A leucine on a helix otherwise rich in alanine and arginine was the most distinctive residue of the site, which lay on a YCII-related domain-containing protein from Acetobacteraceae. All structures and binding effects described here were inferred by computation, and none was observed experimentally.

Target sequence: MPQYVVIAWDGTDAGAPARRLAARPAHLDNVAPMVEAGRLKIGGAIVDEAGGMIGSVCILDVASREELDHWLATDPYVTGKVWQKIEVHPMRIAVQARHG

Starting binder sequence: MSVEEEVKELLKELKKGIKRFKKKIKKKKKEEGSSKKIERFMKYLKSFKIKYEELKEKSKDPKESKKELKRLLAMLIDALDQLEYDFDNGEDYD

In silico complex, binder last:
Amino acid sequence: MPQYVVIAWDGTDAGAPARRLAARPAHLDNVAPMVEAGRLKIGGAIVDEAGGMIGSVCILDVASREELDHWLATDPYVTGKVWQKIEVHPMRIAVQARHG
Amino acid sequence: MSVEEEVKELLKELKKGIKRFKKKIKKKKKEEGSSKKIERFMKYLKSFKIKYEELKEKSKDPKESKKELKRLLAMLIDALDQLEYDFDNGEDYD
């Protein structure tokens, strides 16, 4: 099963935090089916020293890179210009903690 | 009410919300001193002010979609309300 890490960075302009906060409810709605299907393994915000969100990390199991690219292209953080630099790397999970 | 009037009312609402929340954060800073929480929320609020100014300027351009401006303003107002709720409830994580 192909696994990918997505490392996405928000814009560095002063409007970027408000853009993220405005799009966040729609983004969470968009990722929920991926979580339920077991496809989004880890999702989280990258934060600065004050705890402000400046990017995201996602670790996913998807059928193909094409499926991942399609999902990314339609995500509210992409369409709402929250994420302005996106890295996608194939990877393999070696260790994972279990939580509840 | 026309879309244009709705945009004007939403701009007014967003501006008032930003001013009210700024006063609240400054009062809390004066009472408790600076903290990473205060710094974080002030940075977020400044970002909302920047977006407010951008959308206010766009509202003056007849080429800009007023329906899209209305949508964006509503999203910002909702996000600002949530941000203020998080601040009031002492939460340091999201």

That leucine, target L21, met Y44 and F48 on the binder's second helix and A79 and L83 on its third. The second helix also reached two target loops, around A14 and from D48 to M53. Each candidate was compared with the parent sequence, the best design up to that point.

## Candidate 1: R40V and S47W

Binder R40 had hydrogen-bonded to the backbone of target A50 and rested against A50, G51 and G52. Binder S47 had bonded to the backbone of target A14, G15 and A18, touching P17 and A18. Carrying R40V and S47W, the binder was predicted to bind far worse, and no reliable complex emerged. Valine lacks arginine's reach and hydrogen-bond donors, while tryptophan probably crowded the target backbone.

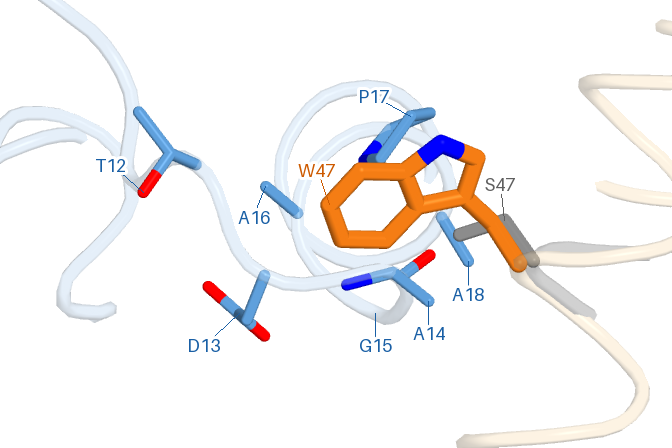
S47W overlaid on the earlier pose near target A14, G15, P17 and A18, with the old side chain gray, the new one orange and target residues blue. These views use one predicted model apiece and draw its polar contacts as dashes; a bond that most other predictions lack is treated as absent in the text.

## Candidate 2: S47A and I50V

Binder S47 had supplied backbone hydrogen bonds, and binder I50 had leaned on target A14. Together, S47A and I50V greatly weakened the predicted interaction, leaving the binder's placement uncertain. The pair removed a hydroxyl and a methyl group, but the contacts did not explain so large a loss.

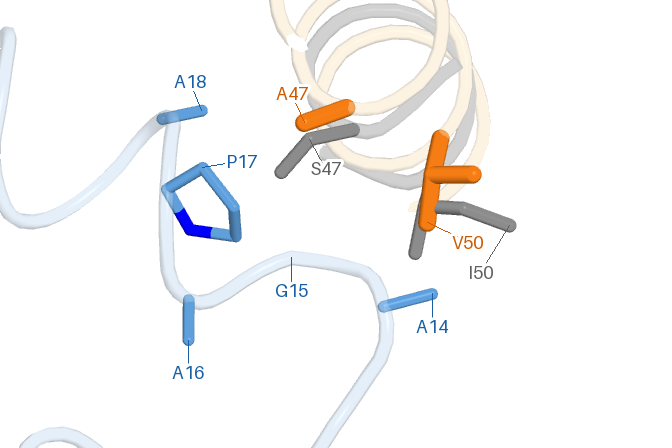
S47A and I50V beside target A14, G15, P17 and A18.

## Candidate 3: S47A and K51E

Serine 47 of the binder was again replaced, along with binder K51, which had touched target A18. With S47A and K51E applied, predicted binding was enhanced, and this candidate became the parent sequence.

A47 nestled against target G15, P17 and A18. E51 touched G15 and formed a salt bridge with R19, despite lying near the negatively charged D13. Binder I50 gained contact with target G15 and binder L76 with A22, while binder K36 lost its bond to target E49 and binder E39 left target A50. Because S47A had also appeared in candidate 2, the new charge pairing was a plausible source of the gain, although it was not isolated.

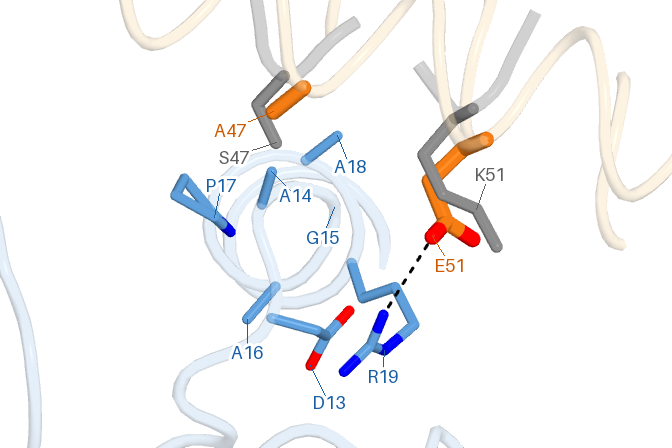
S47A and K51E with target D13, G15, P17, A18 and R19.

## Candidate 4: R40M and F48K

Binder R40 had bonded to the backbone of target A50, and binder F48 had covered target A18 and L21. Carrying R40M and F48K, the binder was expected to bind far worse than the parent sequence and had no dependable pose. Methionine could not replace the hydrogen bond, and lysine probably brought charge into a nonpolar patch.

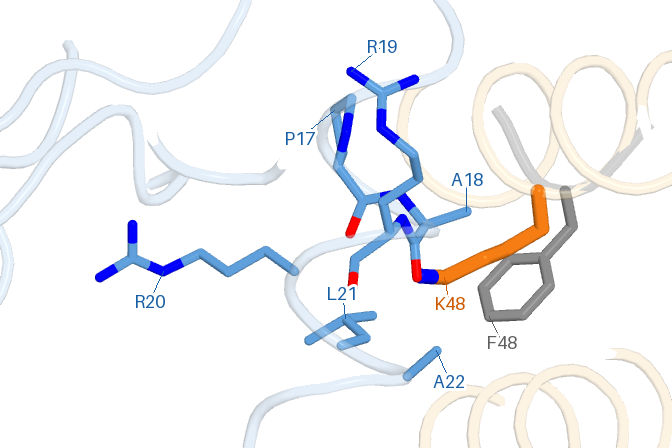
F48K overlaid on the earlier pose near target A18, L21 and A22.

## Candidate 5: A47Q and L76Y

Binder A47 had fitted against target G15, P17 and A18, and binder L76 against A18 and A22. The computed effect of A47Q with L76Y was a much weaker interaction, without a settled binding mode. Both mutations added bulk and polarity opposite small target residues, which may have held the helices apart.

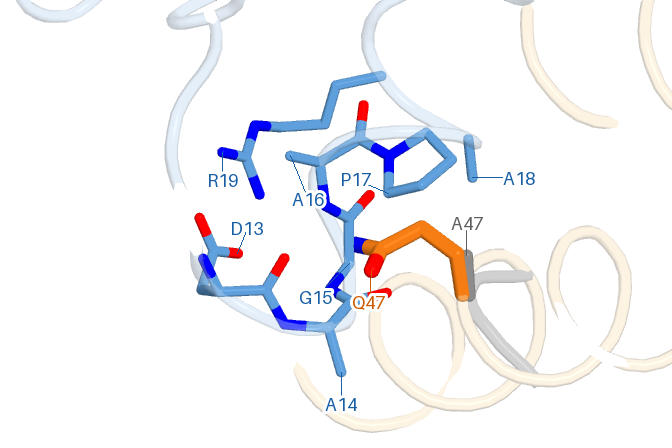
A47Q superimposed on the earlier pose beside target G15, P17 and A18.

## Candidate 6: E51D and L76F

Binder E51 had paired with target R19, and binder L76 had contacted A18 and A22. With E51D and L76F applied, modelled binding was sharply reduced, and the complex was poorly defined. The shorter aspartate may have missed R19 while still being repelled by target D13, though a contribution from phenylalanine could not be excluded.

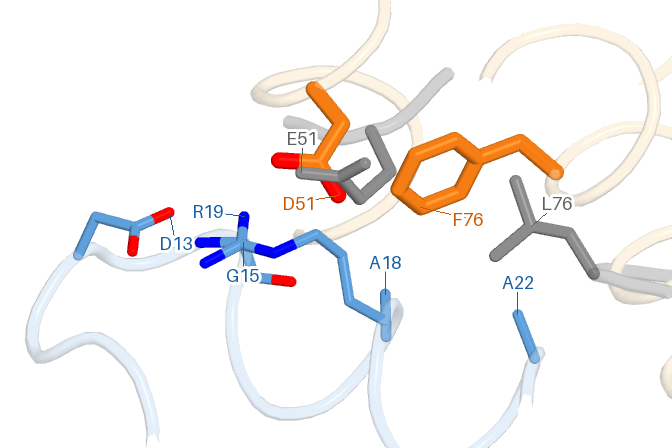
E51D and L76F with target D13, A18, R19 and A22.

## Candidate 7: A47F and D94R

Binder A47 had sat against target G15, P17 and A18, whereas the binder's terminal D94 had only grazed R24 and M53. Carrying A47F and D94R, the binder was predicted to bind far worse, with no trustworthy placement. A ring in the tight space at position 47 seemed a likelier cause than the peripheral charge reversal.

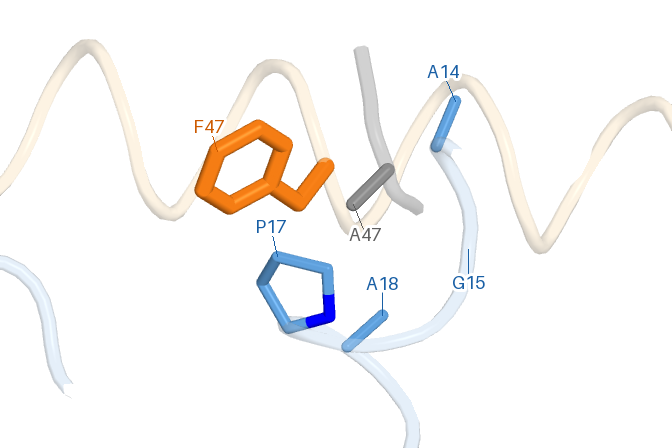
A47F beside target G15, P17 and A18.

## Candidate 8: K36R and E51N

Binder K36 had brushed target E49, and binder E51 had formed the salt bridge to R19. K36R and E51N together weakened the predicted interaction. R36 made only marginal contact with target E49 and A50, while N51 hydrogen-bonded to the G15 backbone. That neutral bond apparently did not make up for the lost charge pair.

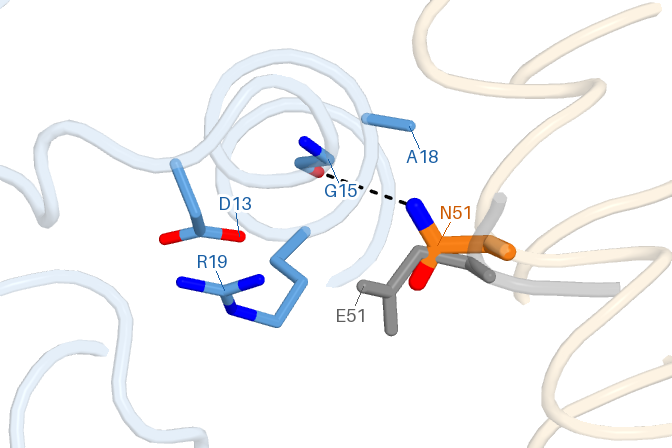
E51N with target D13, G15, A18 and R19.

## Candidate 9: Y44D and D94I

Binder Y44 had lain across target P17 and L21, and binder D94 had skimmed R24 and M53. With Y44D and D94I applied, computed binding was greatly reduced. D44 kept contact with L21 but lost P17, while I94 touched M53 and bonded to R24 through its own backbone. Exchanging an aromatic ring for a small acid on a hydrophobic surface probably outweighed anything gained at the terminus.

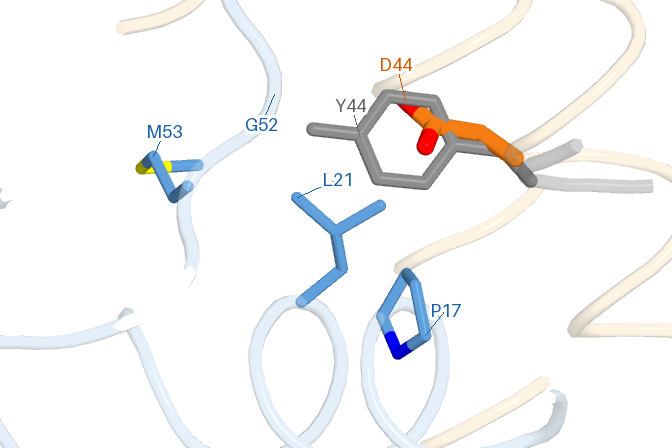
Y44D near target P17, L21 and M53.

## Candidate 10: I50V and D94Q

Binder I50 had touched target A14 and G15, and binder D94 had made only glancing contacts. Carrying I50V and D94Q, the binder was predicted to bind better, and it became the new parent sequence.

V50 retained the isoleucine's contacts, Q94 settled against target M53, and binder K36 regained its bond to the E49 backbone. An uncharged terminal side chain may have suited the methionine better, but neither mutation could be credited alone. S47A and I50V, unfavorable together in candidate 2, were now both accommodated alongside E51 and Q94, showing that their effect depended on context.

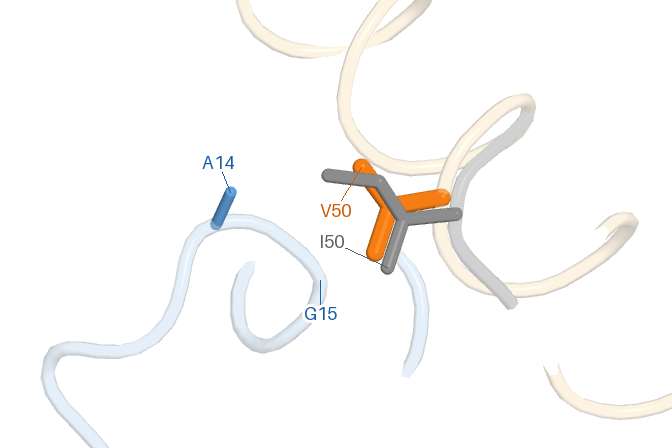
I50V beside target A14 and G15.

## Candidate 11: Y44K and A47M

Binder Y44 had covered target P17 and L21 and bonded to the M53 backbone, while binder A47 had abutted G15, P17 and A18. Y44K with A47M severely weakened the modelled interaction, and no convincing pose was found. Losing the ring and overfilling the neighboring space were both plausible causes.

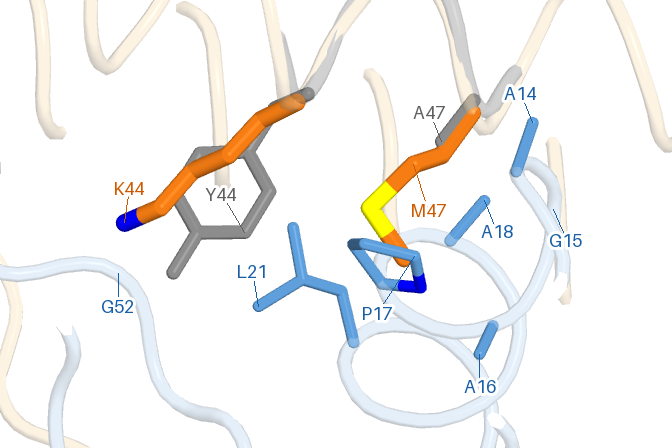
Y44K and A47M overlaid on the earlier pose near target G15, P17, A18 and L21.

## Candidate 12: A47Y and M75K

Binder A47 had faced target G15, P17 and A18, and binder M75 had rested on A22. With A47Y and M75K applied, expected binding fell steeply, and the binder's position was unresolved. Tyrosine was probably too large, and lysine's charge was a poor match for alanine.

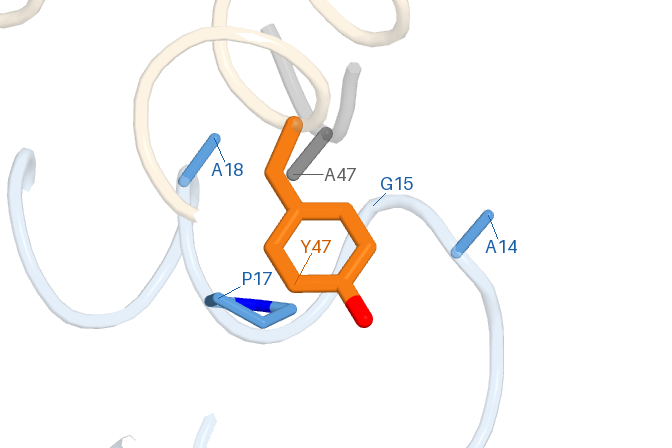
A47Y with target G15, P17 and A18.

## Candidate 13: A47L and A79V

The two binder alanines had made close contacts, A47 around target P17 and A79 with L21. Carrying A47L and A79V, the binder was predicted to bind far worse and lacked a reliable pose. Both replacements were nonpolar, which pointed to size or shape as the difficulty.

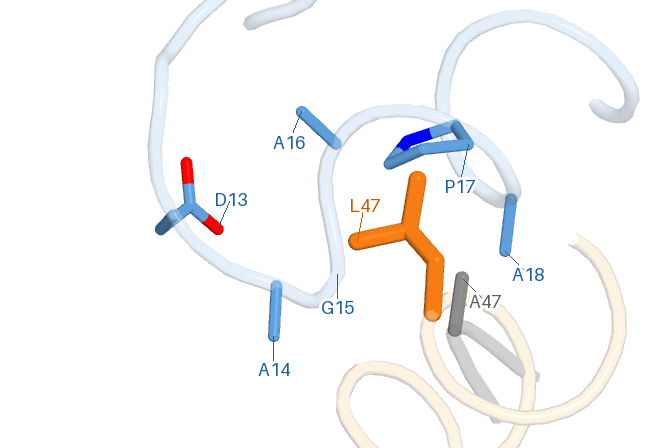
A47L superimposed on the earlier pose near target G15, P17 and A18.

## Candidate 14: K43H and L76F

Binder K43 had formed a salt bridge with target D48, and binder L76 had touched A18 and A22. K43H and L76F left the predicted interaction about unchanged, and the parent sequence was retained.

H43 lost the bridge and only grazed target P17, whereas F76 kept leucine's contacts and added R19. Binder K36 lost its bond to E49, and binder R40 its contact with G52. The broader ring may have offset these losses. Its tolerance here also implicated E51D in the result for candidate 6.

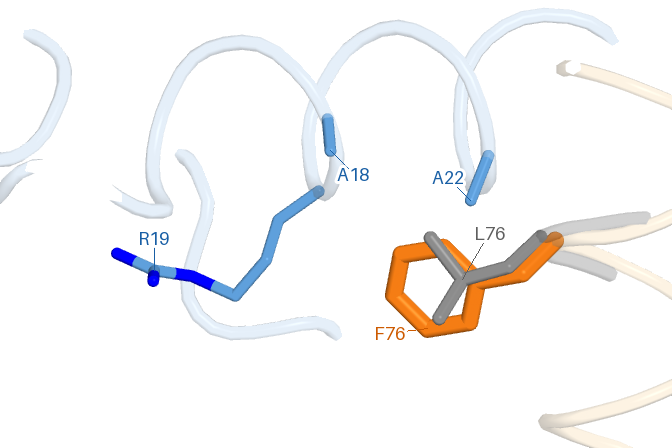
L76F beside target A18, R19 and A22.

## Candidate 15: R40K and A47Q

Binder R40 had bonded to the target A50 backbone and lain along G51 and G52, and binder A47 had adjoined G15, P17 and A18. With R40K and A47Q applied, computed binding was much reduced, with no well-defined complex. Lysine preserved the charge but not arginine's flat end group, and glutamine probably crowded position 47 again.

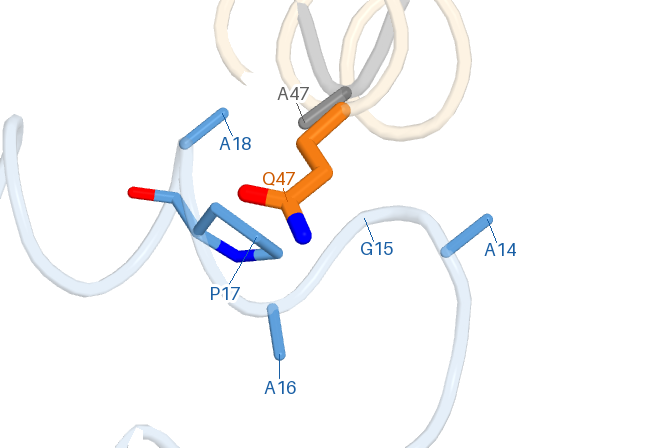
A47Q overlaid on the earlier pose beside target G15, P17 and A18.

## Candidate 16: K36N and L83R

Binder K36 had bonded to the target E49 backbone, and binder L83 had pressed against L21. Carrying K36N and L83R, the binder was expected to bind far worse and could not be placed with confidence. The K36 bond had been absent from other viable designs, so a positive charge beside L21 was the likelier cause.

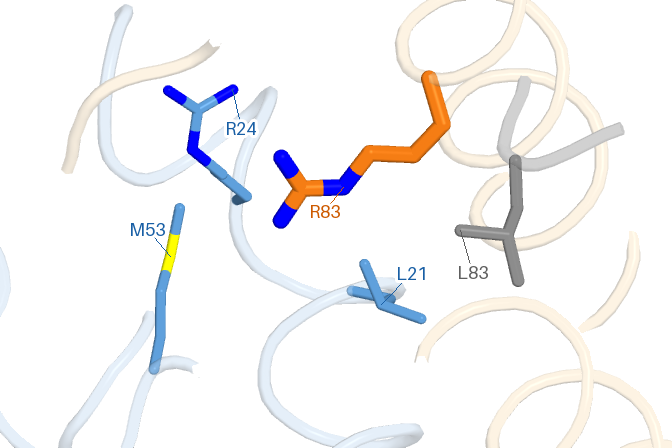
L83R near target L21, R24 and M53.

## Candidate 17: M75I and Q94K

Binder M75 had contacted target A22, and binder Q94 had contacted M53. M75I with Q94K made little difference to the predicted interaction, so the parent sequence stood. I75 still touched A22, while K94 had no persistent target contact. Another hydrophobic residue apparently served at position 75, and the terminal contact seemed dispensable.

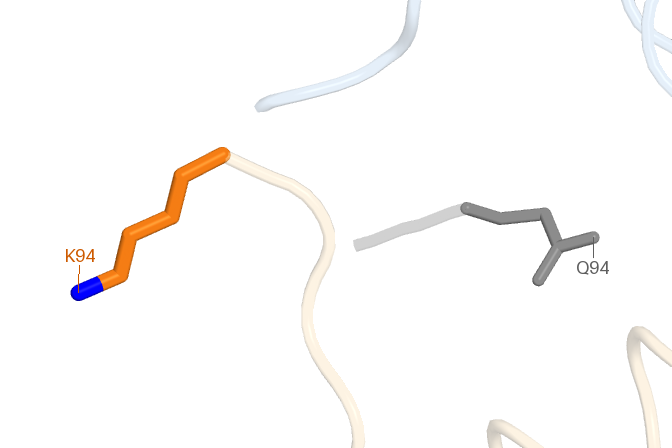
Q94K with the old binder overlaid on the new pose and no target residue near enough to draw.

## Candidate 18: Y44D and M75R

Binder Y44 had engaged target P17, L21 and the M53 backbone, and binder M75 had met A22. With Y44D and M75R applied, modelled binding was greatly reduced, and no credible pose remained. Both mutations set charges against nonpolar residues, probably at a cost in lost hydration.

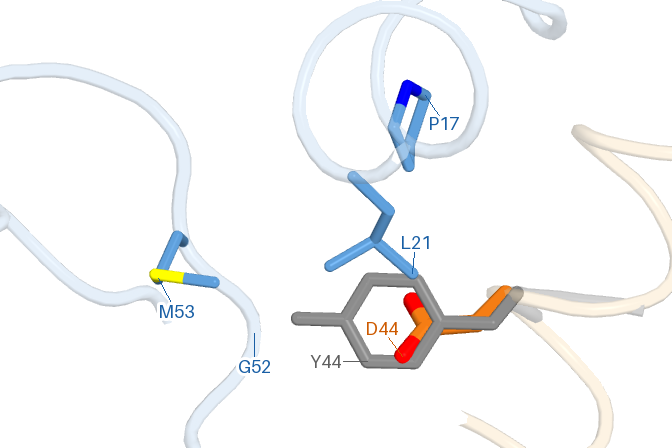
Y44D superimposed on the earlier pose near target P17, L21 and M53.

## Candidate 19: R40M and L76A

Binder R40 had held the target loop at A50, G51 and G52, and binder L76 had covered A18 and A22. Carrying R40M and L76A, the binder was predicted to bind far worse.

M40 touched only target G51, and A76 scarcely reached A22. Binder K36 lost its bond to E49, binder E51 left G15 and D13, binder E54 approached the like-charged D13, and binder Y93 met L21. Losing both a hydrogen bond and nonpolar bulk probably shifted the interface.

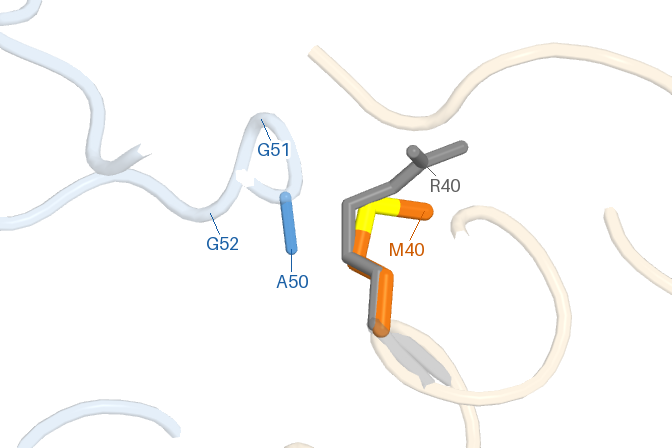
R40M beside target A50, G51 and G52.

## What the predictions favored

Candidate 10, carrying S47A, I50V, K51E and D94Q, was the best design overall. Its interface was modelled with confidence, and it was predicted to bind far better than the starting binder.

Final sequence: MSVEEEVKELLKELKKGIKRFKKKIKKKKKEEGSSKKIERFMKYLKAFKVEYEELKEKSKDPKESKKELKRLLAMLIDALDQLEYDFDNGEDYQ

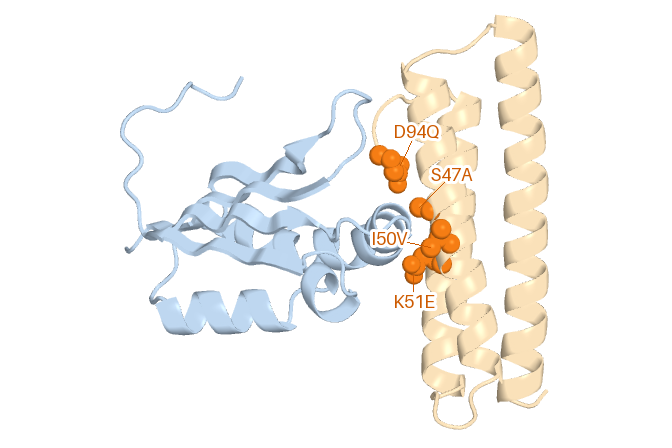
The final complex, with the target pale blue, the binder pale orange and side chains that differ from the start shown as orange spheres.

Because mutations came in pairs, preferences at single positions remained inferences. The predictions favored nonpolar coverage of target P17, A18, L21 and A22, provided by binder Y44, F48, A79 and L83, with methionine or isoleucine at 75 and leucine or phenylalanine at 76. Binder position 47 suited a very small side chain against target G15, P17 and A18, and valine sufficed at 50.

Around this patch, the predictions favored glutamate at binder position 51 to reach target R19, and arginine at 40 to bond to the target A50 backbone. The contacts of binder K36, K43 and Q94 appeared more negotiable. The changes to avoid were anything larger than serine at 47, charged residues at 44, 48, 75 or 83, a shorter side chain at 51, and replacement of R40.